The target was a thiol-disulfide isomerase/thioredoxin from Pseudoteredinibacter.

Target sequence: MTIEELEQLWQVEISNYRSQLNGLDLDLSDVHISLHNASWCPDCVRETSELLAIKQALKEKAPHITLISYEDKEHYMNNKSSLEVNCVPTIIASRDGQEYARIEENSQGKLLERLS

Starting minibinder sequence: NLNNYLSSPSADPRELVRILREIIAAYRRGDYGEVERLIEELKEVVKRISDTFLVSDIVYEALREADEYYGISSAELYMAIRRAVNEGVLEAQQ

Computed backbone of the complex, before any changes:
Amino acid sequence: MTIEELEQLWQVEISNYRSQLNGLDLDLSDVHISLHNASWCPDCVRETSELLAIKQALKEKAPHITLISYEDKEHYMNNKSSLEVNCVPTIIASRDGQEYARIEENSQGKLLERLS
Amino acid sequence: NLNNYLSSPSADPRELVRILREIIAAYRRGDYGEVERLIEELKEVVKRISDTFLVSDIVYEALREADEYYGISSAELYMAIRRAVNEGVLEAQQ
């Protein structure tokens, strides 16, 4: 699974979030995001679509996103205890190698605030 | 809550809830031919709904219901529903 494939899969949700991001004045180009995602997870549809809408709105000011994809649900559930994350989605933001935000499962509509 | 949309004064949200629940029920029965037929109907229902926020909310709640209440873990089913929704929305914009 790639970021581009997720952008196609969830294009409706991303477009909805994009329509709410007009006039975004933020620079996240110095941010690295580790995105733990599963395309079968409804919470990932919501949270990752908002993240990708922010990425698209920011263009050259967008964070760098590394995708970690768990596409086999049974395998994920059977091996979950050995992973670095407790759940999907997990969005980990860092600057200069220092983690400053960690969103697990639900940003409660505050994803942009948390990433700022 | 998916049930909240059954009280909608508009028929289209009620129809979308109905079709998504029928898909889930057919999948639970193992009636995959009926799932395929209902996926095509889903696309047609989505085409009639101009409010894409409403479509997204209902689909999210339906997929959450399938996961939490029925333990459905089929990436194939979820992707098929996603494709039909995407196609329906795209066609409605033409």

All structures and outcomes described here were predicted by computation, and none was measured experimentally.

The first design introduced F53R and L63M into the starting binder, the initial template, and predicted affinity was far lower. In binder helix 4, F53 had rested against target N16 and Q20, while L63 had grazed target P42. The mutant could not be placed reliably, so the cause remained unclear, and neither mutation was kept.

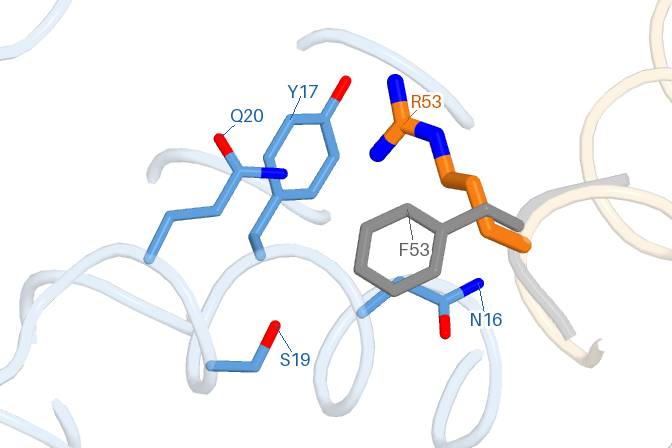
Binder mutation F53R, with the old side chain in gray, the new one in orange, and target N16, Y17, S19 and Q20 in blue. These views use one predicted model apiece and draw its polar contacts as dashes; the description keeps to bonds found in a majority of the models.

With Y60R and R82Y, the binder was predicted to bind much more tightly. Y60 had hydrogen-bonded to target D43 and R46; R60 instead formed a salt bridge with target E13 and lay against P42 and the like-charged R46. In helix 5, Y82 gave up the arginine's bridge to E13 but still covered target L9, W10 and V45. The pair plausibly divided the work better, putting a ring on the hydrophobic patch while preserving a partner for the glutamate. This design became the template.

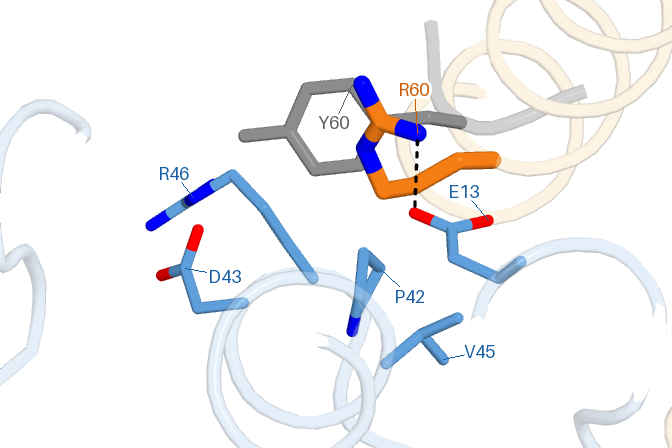
Binder mutation Y60R among target E13, P42, D43, V45 and R46.

L63S with V85D was strongly disfavored by the calculation. Binder L63 and V85 had only brushed target P42 and V12, respectively, and no dependable complex emerged for the mutant. Polar groups may have suited these nonpolar surroundings poorly. The template was unchanged.

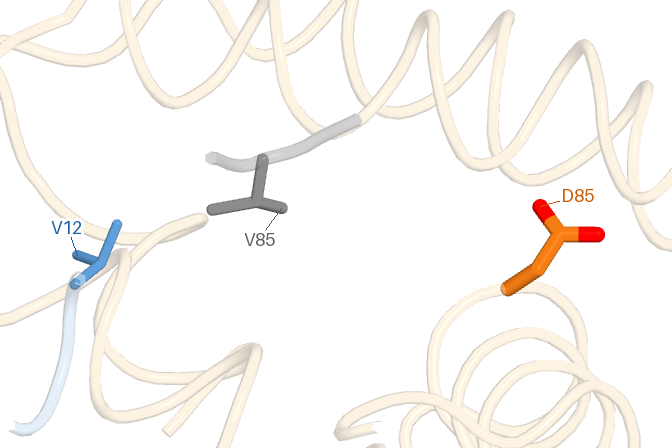
Binder mutation V85D near target V12, with the variant laid onto the earlier design's pose.

Combining F53Q and R60N sent computed binding sharply down, and both were discarded. The binding mode was uncertain, but a short, neutral asparagine could not have reproduced the salt bridge from R60 to target E13. The change at binder position 53 may also have contributed.

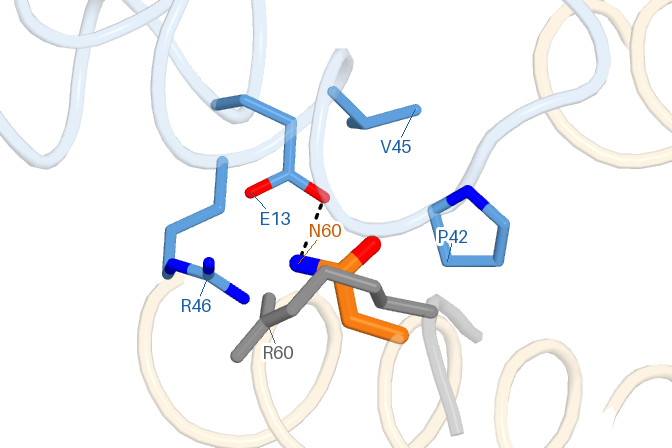
Binder mutation R60N with target E13, P42, V45 and R46.

D67V and I72Y left predicted affinity about the same, and the template stood. V67 lost the aspartate's salt bridge to target K73 and only skimmed W40, P42 and K73. Binder loop position 72 made no consistent contact with either side chain. The bridge therefore appeared dispensable.

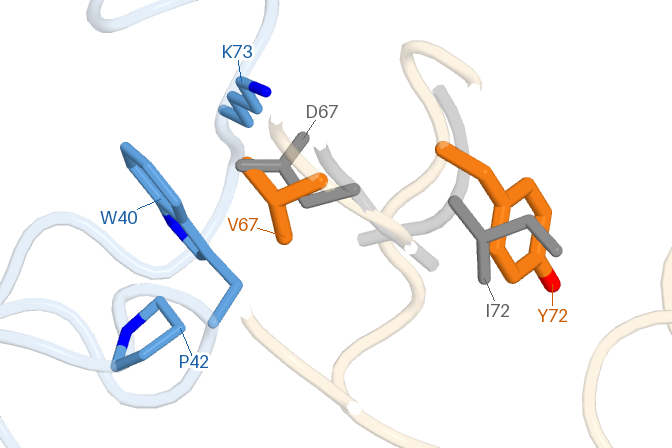
Binder mutations D67V and I72Y, shown with target W40, P42 and K73.

The design carrying M79E and Y82I was predicted to bind more weakly and was set aside. E79 still lay against target L9, now joined by binder R83, while I82 kept target L9 and W10 but no longer reached V45. Reduced coverage of the hydrophobic patch, or a carboxylate beside it, could have explained the decline.

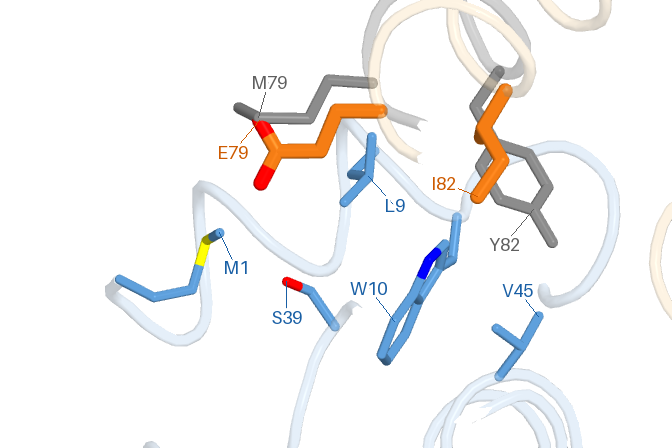
Binder mutations Y82I and M79E with target M1, L9, W10, S39 and V45.

F53E together with S56Q was predicted to weaken binding greatly, and neither was retained. Both original residues had met target N16, F53 through packing and S56 through a hydrogen bond. The longer glutamine may have crowded this spot, although the mutant gave no trustworthy structure to confirm it.

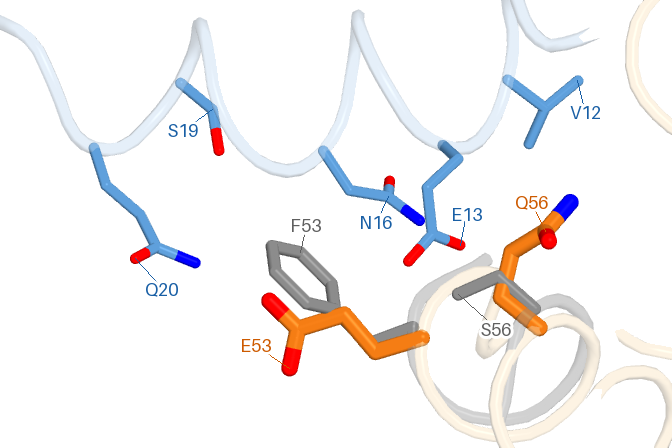
Binder mutations S56Q and F53E beside target V12, E13, N16, S19 and Q20.

For S73D with N86G, predicted affinity was lower, leaving the template in place. Binder D73 touched target K73 as the serine had, without forming a salt bridge. G86 lost the asparagine's hydrogen bonds to the backbone of target Q8 and L9, a likely cost. The hydrogen bond from binder S56 to target N16 and the packing of binder R60 against target R46 also disappeared.

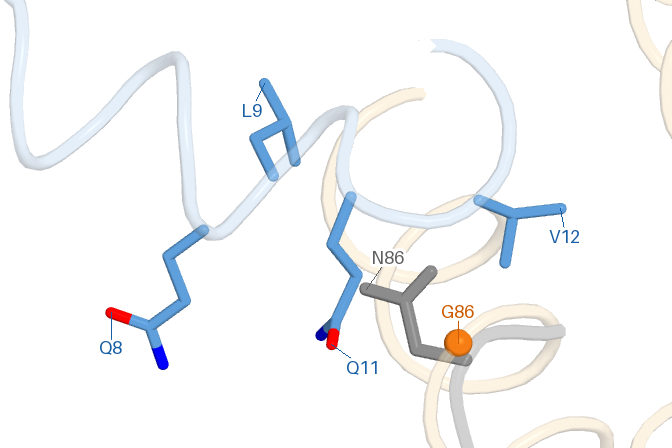
Binder mutation N86G next to target Q8, L9, Q11 and V12.

After F53Y and S73F, computed binding was essentially level. Y53 hydrogen-bonded to target S19 and the N16 backbone but no longer packed against Q20, and binder F73 reached target W40 as well as K73. These added contacts brought no evident net benefit, and the mutations were not adopted.

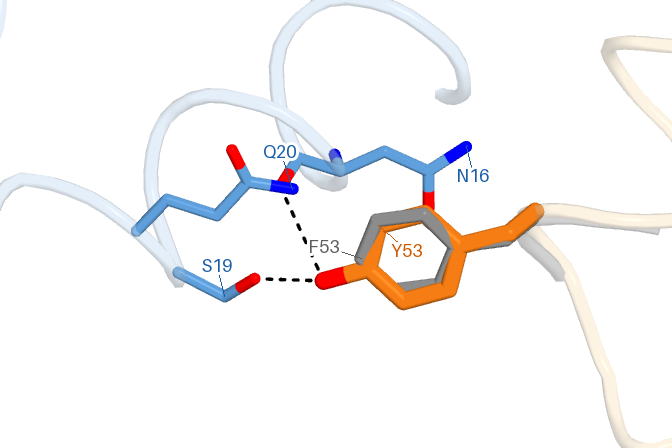
Binder mutation F53Y with target N16, S19 and Q20.

The S56L and D67M design was predicted to bind far more weakly and was dropped. L56 exchanged the serine's hydrogen bond for packing against target V12, E13 and N16, while M67 exchanged the bridge to target K73 for contact with W40 and P42. Binder T52 lost its hydrogen bonds to target N16, and R60 lost contact with target P42, suggesting that the added bulk had shifted helix 4.

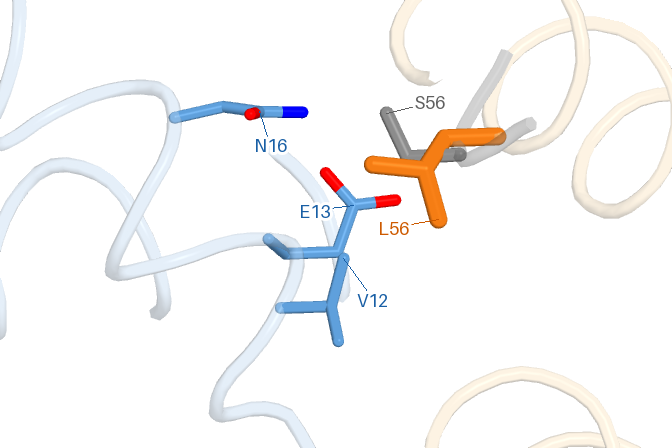
Binder mutation S56L against target V12, E13 and N16.

Pairing S56N with R64Q was heavily disfavored by the calculation, so the template was retained. Binder R64 had lain against target P42 and formed a salt bridge with D43, which neutral glutamine could not replace. Enlarging S56 may again have mattered, but the mutant's placement was too uncertain to tell.

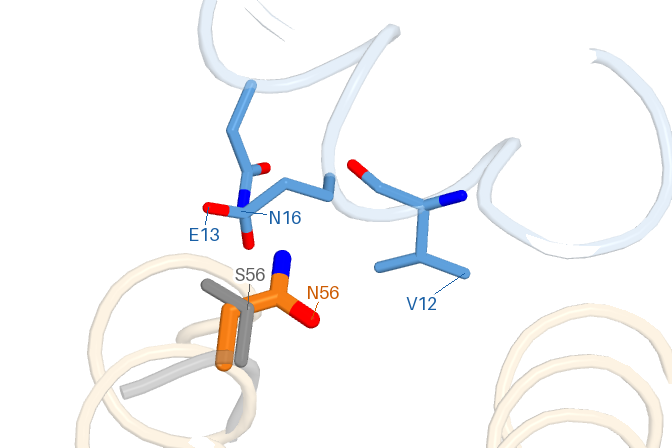
Binder mutation S56N near target V12, E13 and N16.

R60F and N86H gave a much lower predicted affinity and were rejected. No reliable complex was obtained. Phenylalanine lacked the charge to pair with target E13, and histidine may not have matched the geometry with which N86 bonded to the target backbone at Q8 and L9.

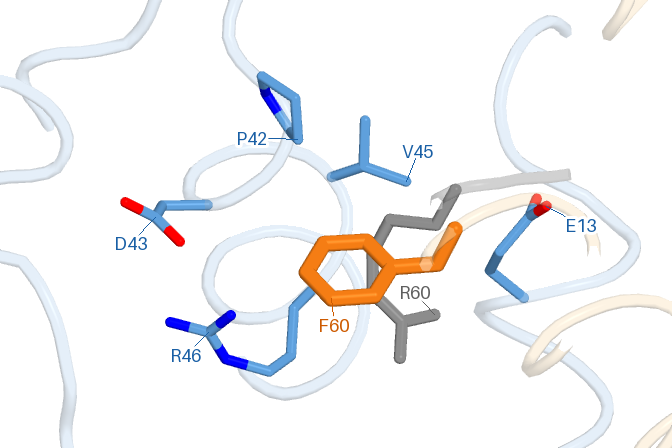
Binder mutation R60F among target E13, P42, D43, V45 and R46.

F53K together with Y78W was predicted to strengthen binding, and this design became the template. K53 only grazed target N16, so an aromatic ring at that position was evidently not required. W78 rested against target W40, as the tyrosine had. The larger indole may have packed better, but the contacts did not reveal which mutation helped.

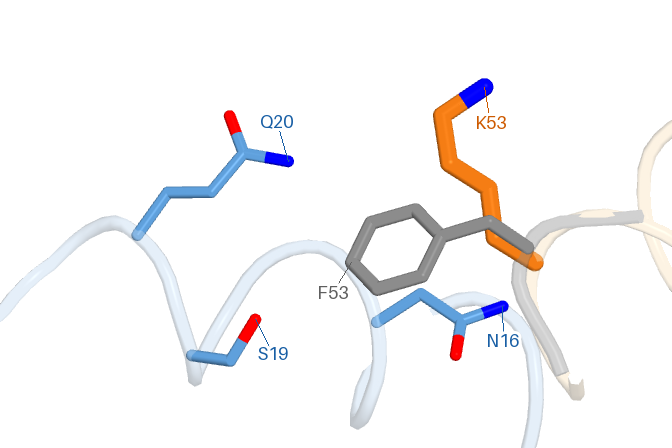
Binder mutation F53K with target N16, S19 and Q20.

With T52L and W78I, computed binding went down steeply, and neither was carried forward. Leucine removed the hydroxyl of T52, a residue that had hydrogen-bonded to target N16, and isoleucine removed the ring beside target W40. Either loss could have mattered, and the model found no convincing arrangement of the two proteins.

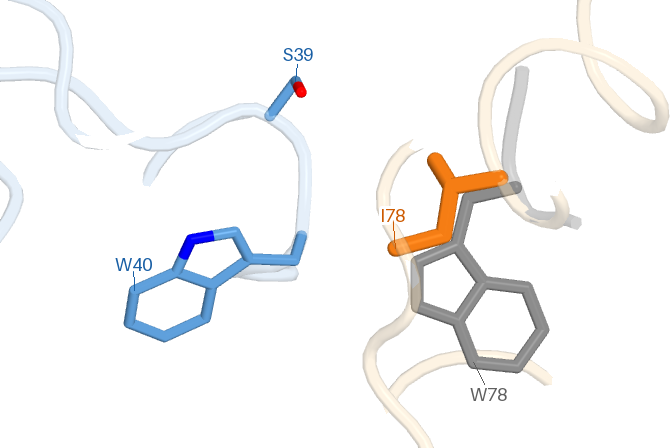
Binder mutation W78I beside target S39 and W40.

The design bearing R60K and A75Y was predicted to bind much more weakly, and the template stood. K60 kept the salt bridge to target E13 and contact with V45 but lost P42 and R46, while binder S56 gained a hydrogen bond to E13. Y75 pressed against target M1, S39 and E71, where alanine had made little contact. Either charge alone was insufficient at position 60, or position 75 accommodated a ring poorly, or both.

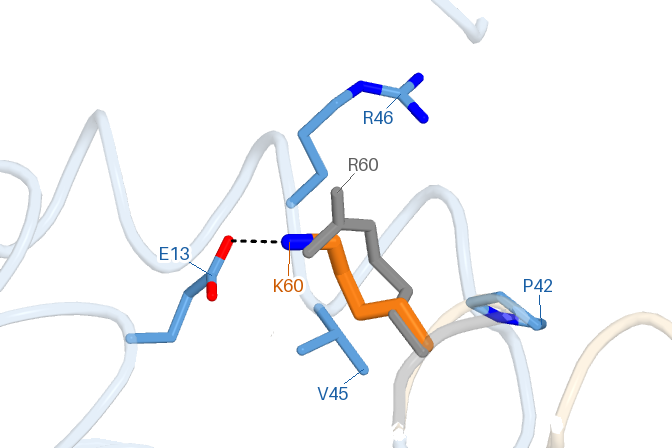
Binder mutation R60K with target E13, P42, V45 and R46.

S73D and Y82F lowered predicted affinity by a large margin and were discarded. F82 still covered target L9, W10 and V45, binder D73 still met target K73, and binder S56 gained a hydrogen bond to target E13. The contacts did not explain the result. S73D had now appeared in two disfavored designs, though never alone.

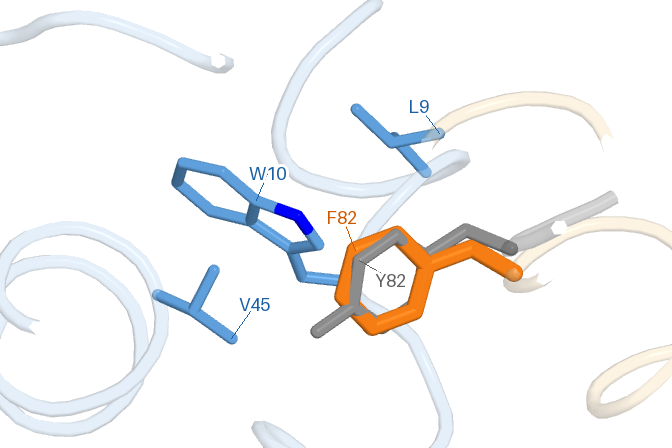
Binder mutation Y82F over target L9, W10 and V45.

N86L with V89L was predicted to weaken binding severely, leaving the template as it was. The mutant had no well-defined position on the target. A leucine side chain could not have supplied the hydrogen bonds from N86 to the target backbone, and L89 may have fitted less well than valine against target V12.

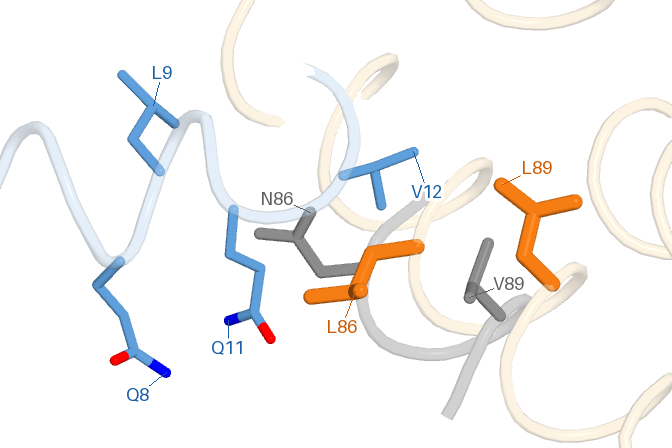
Binder mutations N86L and V89L near target Q8, L9, Q11 and V12.

The combination of I24V and Y82W was favored by the calculation and became the template. Position 24, in binder helix 2, made no persistent target contact before or after. W82 covered target L9, W10 and V45, while binder L63 took over from W78 in packing against target W40. The broader indole probably suited the hydrophobic patch, although an indirect effect of V24 could not be excluded.

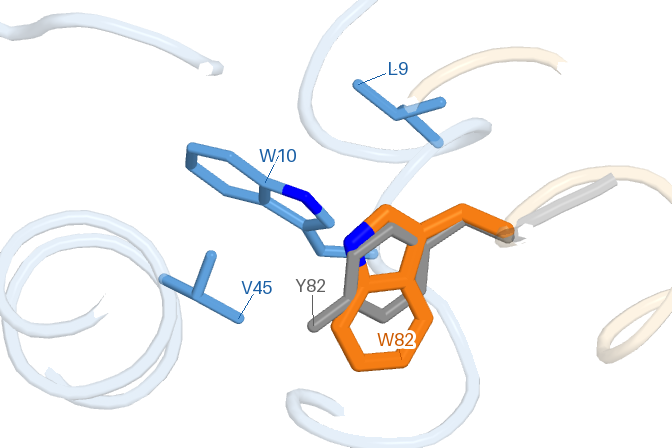
Binder mutation Y82W over target L9, W10 and V45.

On introducing A75F and W82Y, computed binding went down substantially, and neither was kept. F75 lay against target M1 and S39, and Y82 retained target L9, W10 and V45. Binder W78 regained target W40, but binder L63 lost W40 and P42, and binder M79 lost target M1. Besides any cost of removing the tryptophan, a ring at position 75 may have disturbed the fit, consistent with the A75Y design.

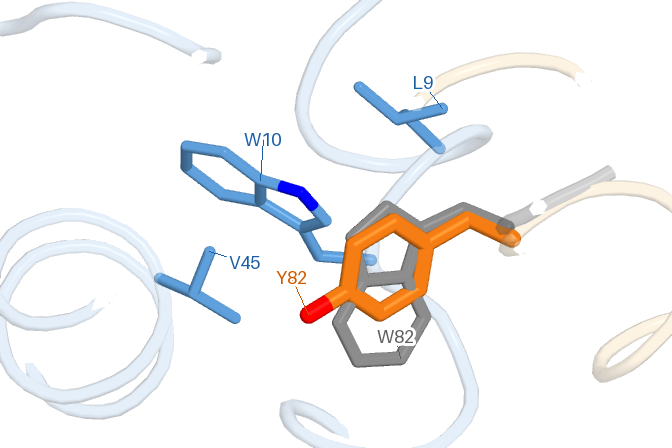
Binder mutation W82Y over target L9, W10 and V45.

The best design overall was the template obtained with I24V and Y82W. It differed from the starting binder by I24V, F53K, Y60R, Y78W and R82W, its interface was modelled with confidence, and its predicted affinity was far higher.

Final sequence: NLNNYLSSPSADPRELVRILREIVAAYRRGDYGEVERLIEELKEVVKRISDTKLVSDIVREALREADEYYGISSAELWMAIWRAVNEGVLEAQQ

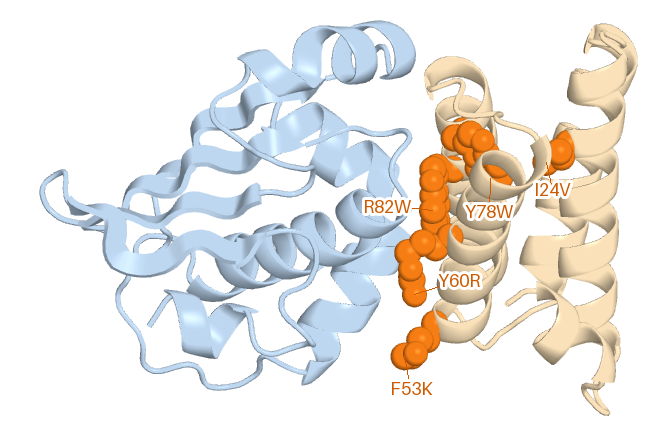
The whole final complex, with the target in pale blue, the binder in pale orange, and side chains that differ from the start as orange spheres.

Taken together, the predictions favored a binder that engaged this target through helices 4 and 5. On helix 5, they favored a large aromatic residue at position 82, preferably tryptophan, over target L9, W10 and V45. It was flanked by nonpolar M79 and V89 and by N86, whose amide hydrogen-bonded to the target backbone. On helix 4, they favored arginine at position 60, pairing with target E13 while lying along P42, V45 and R46. The best design also kept R64 opposite target D43, L63 against target W40 and P42, and the small hydroxyl residues T52 and S56 at target N16.

Binder positions 53, 67 and 72 tolerated some substitutions, and extra contacts alone did not ensure higher predicted affinity. The calculation disfavored designs that enlarged position 56, placed a ring at 75, replaced R60 or N86, or introduced acidic residues at 73, 79 or 85. Because every design changed two residues at once, these preferences for individual positions remained inferences.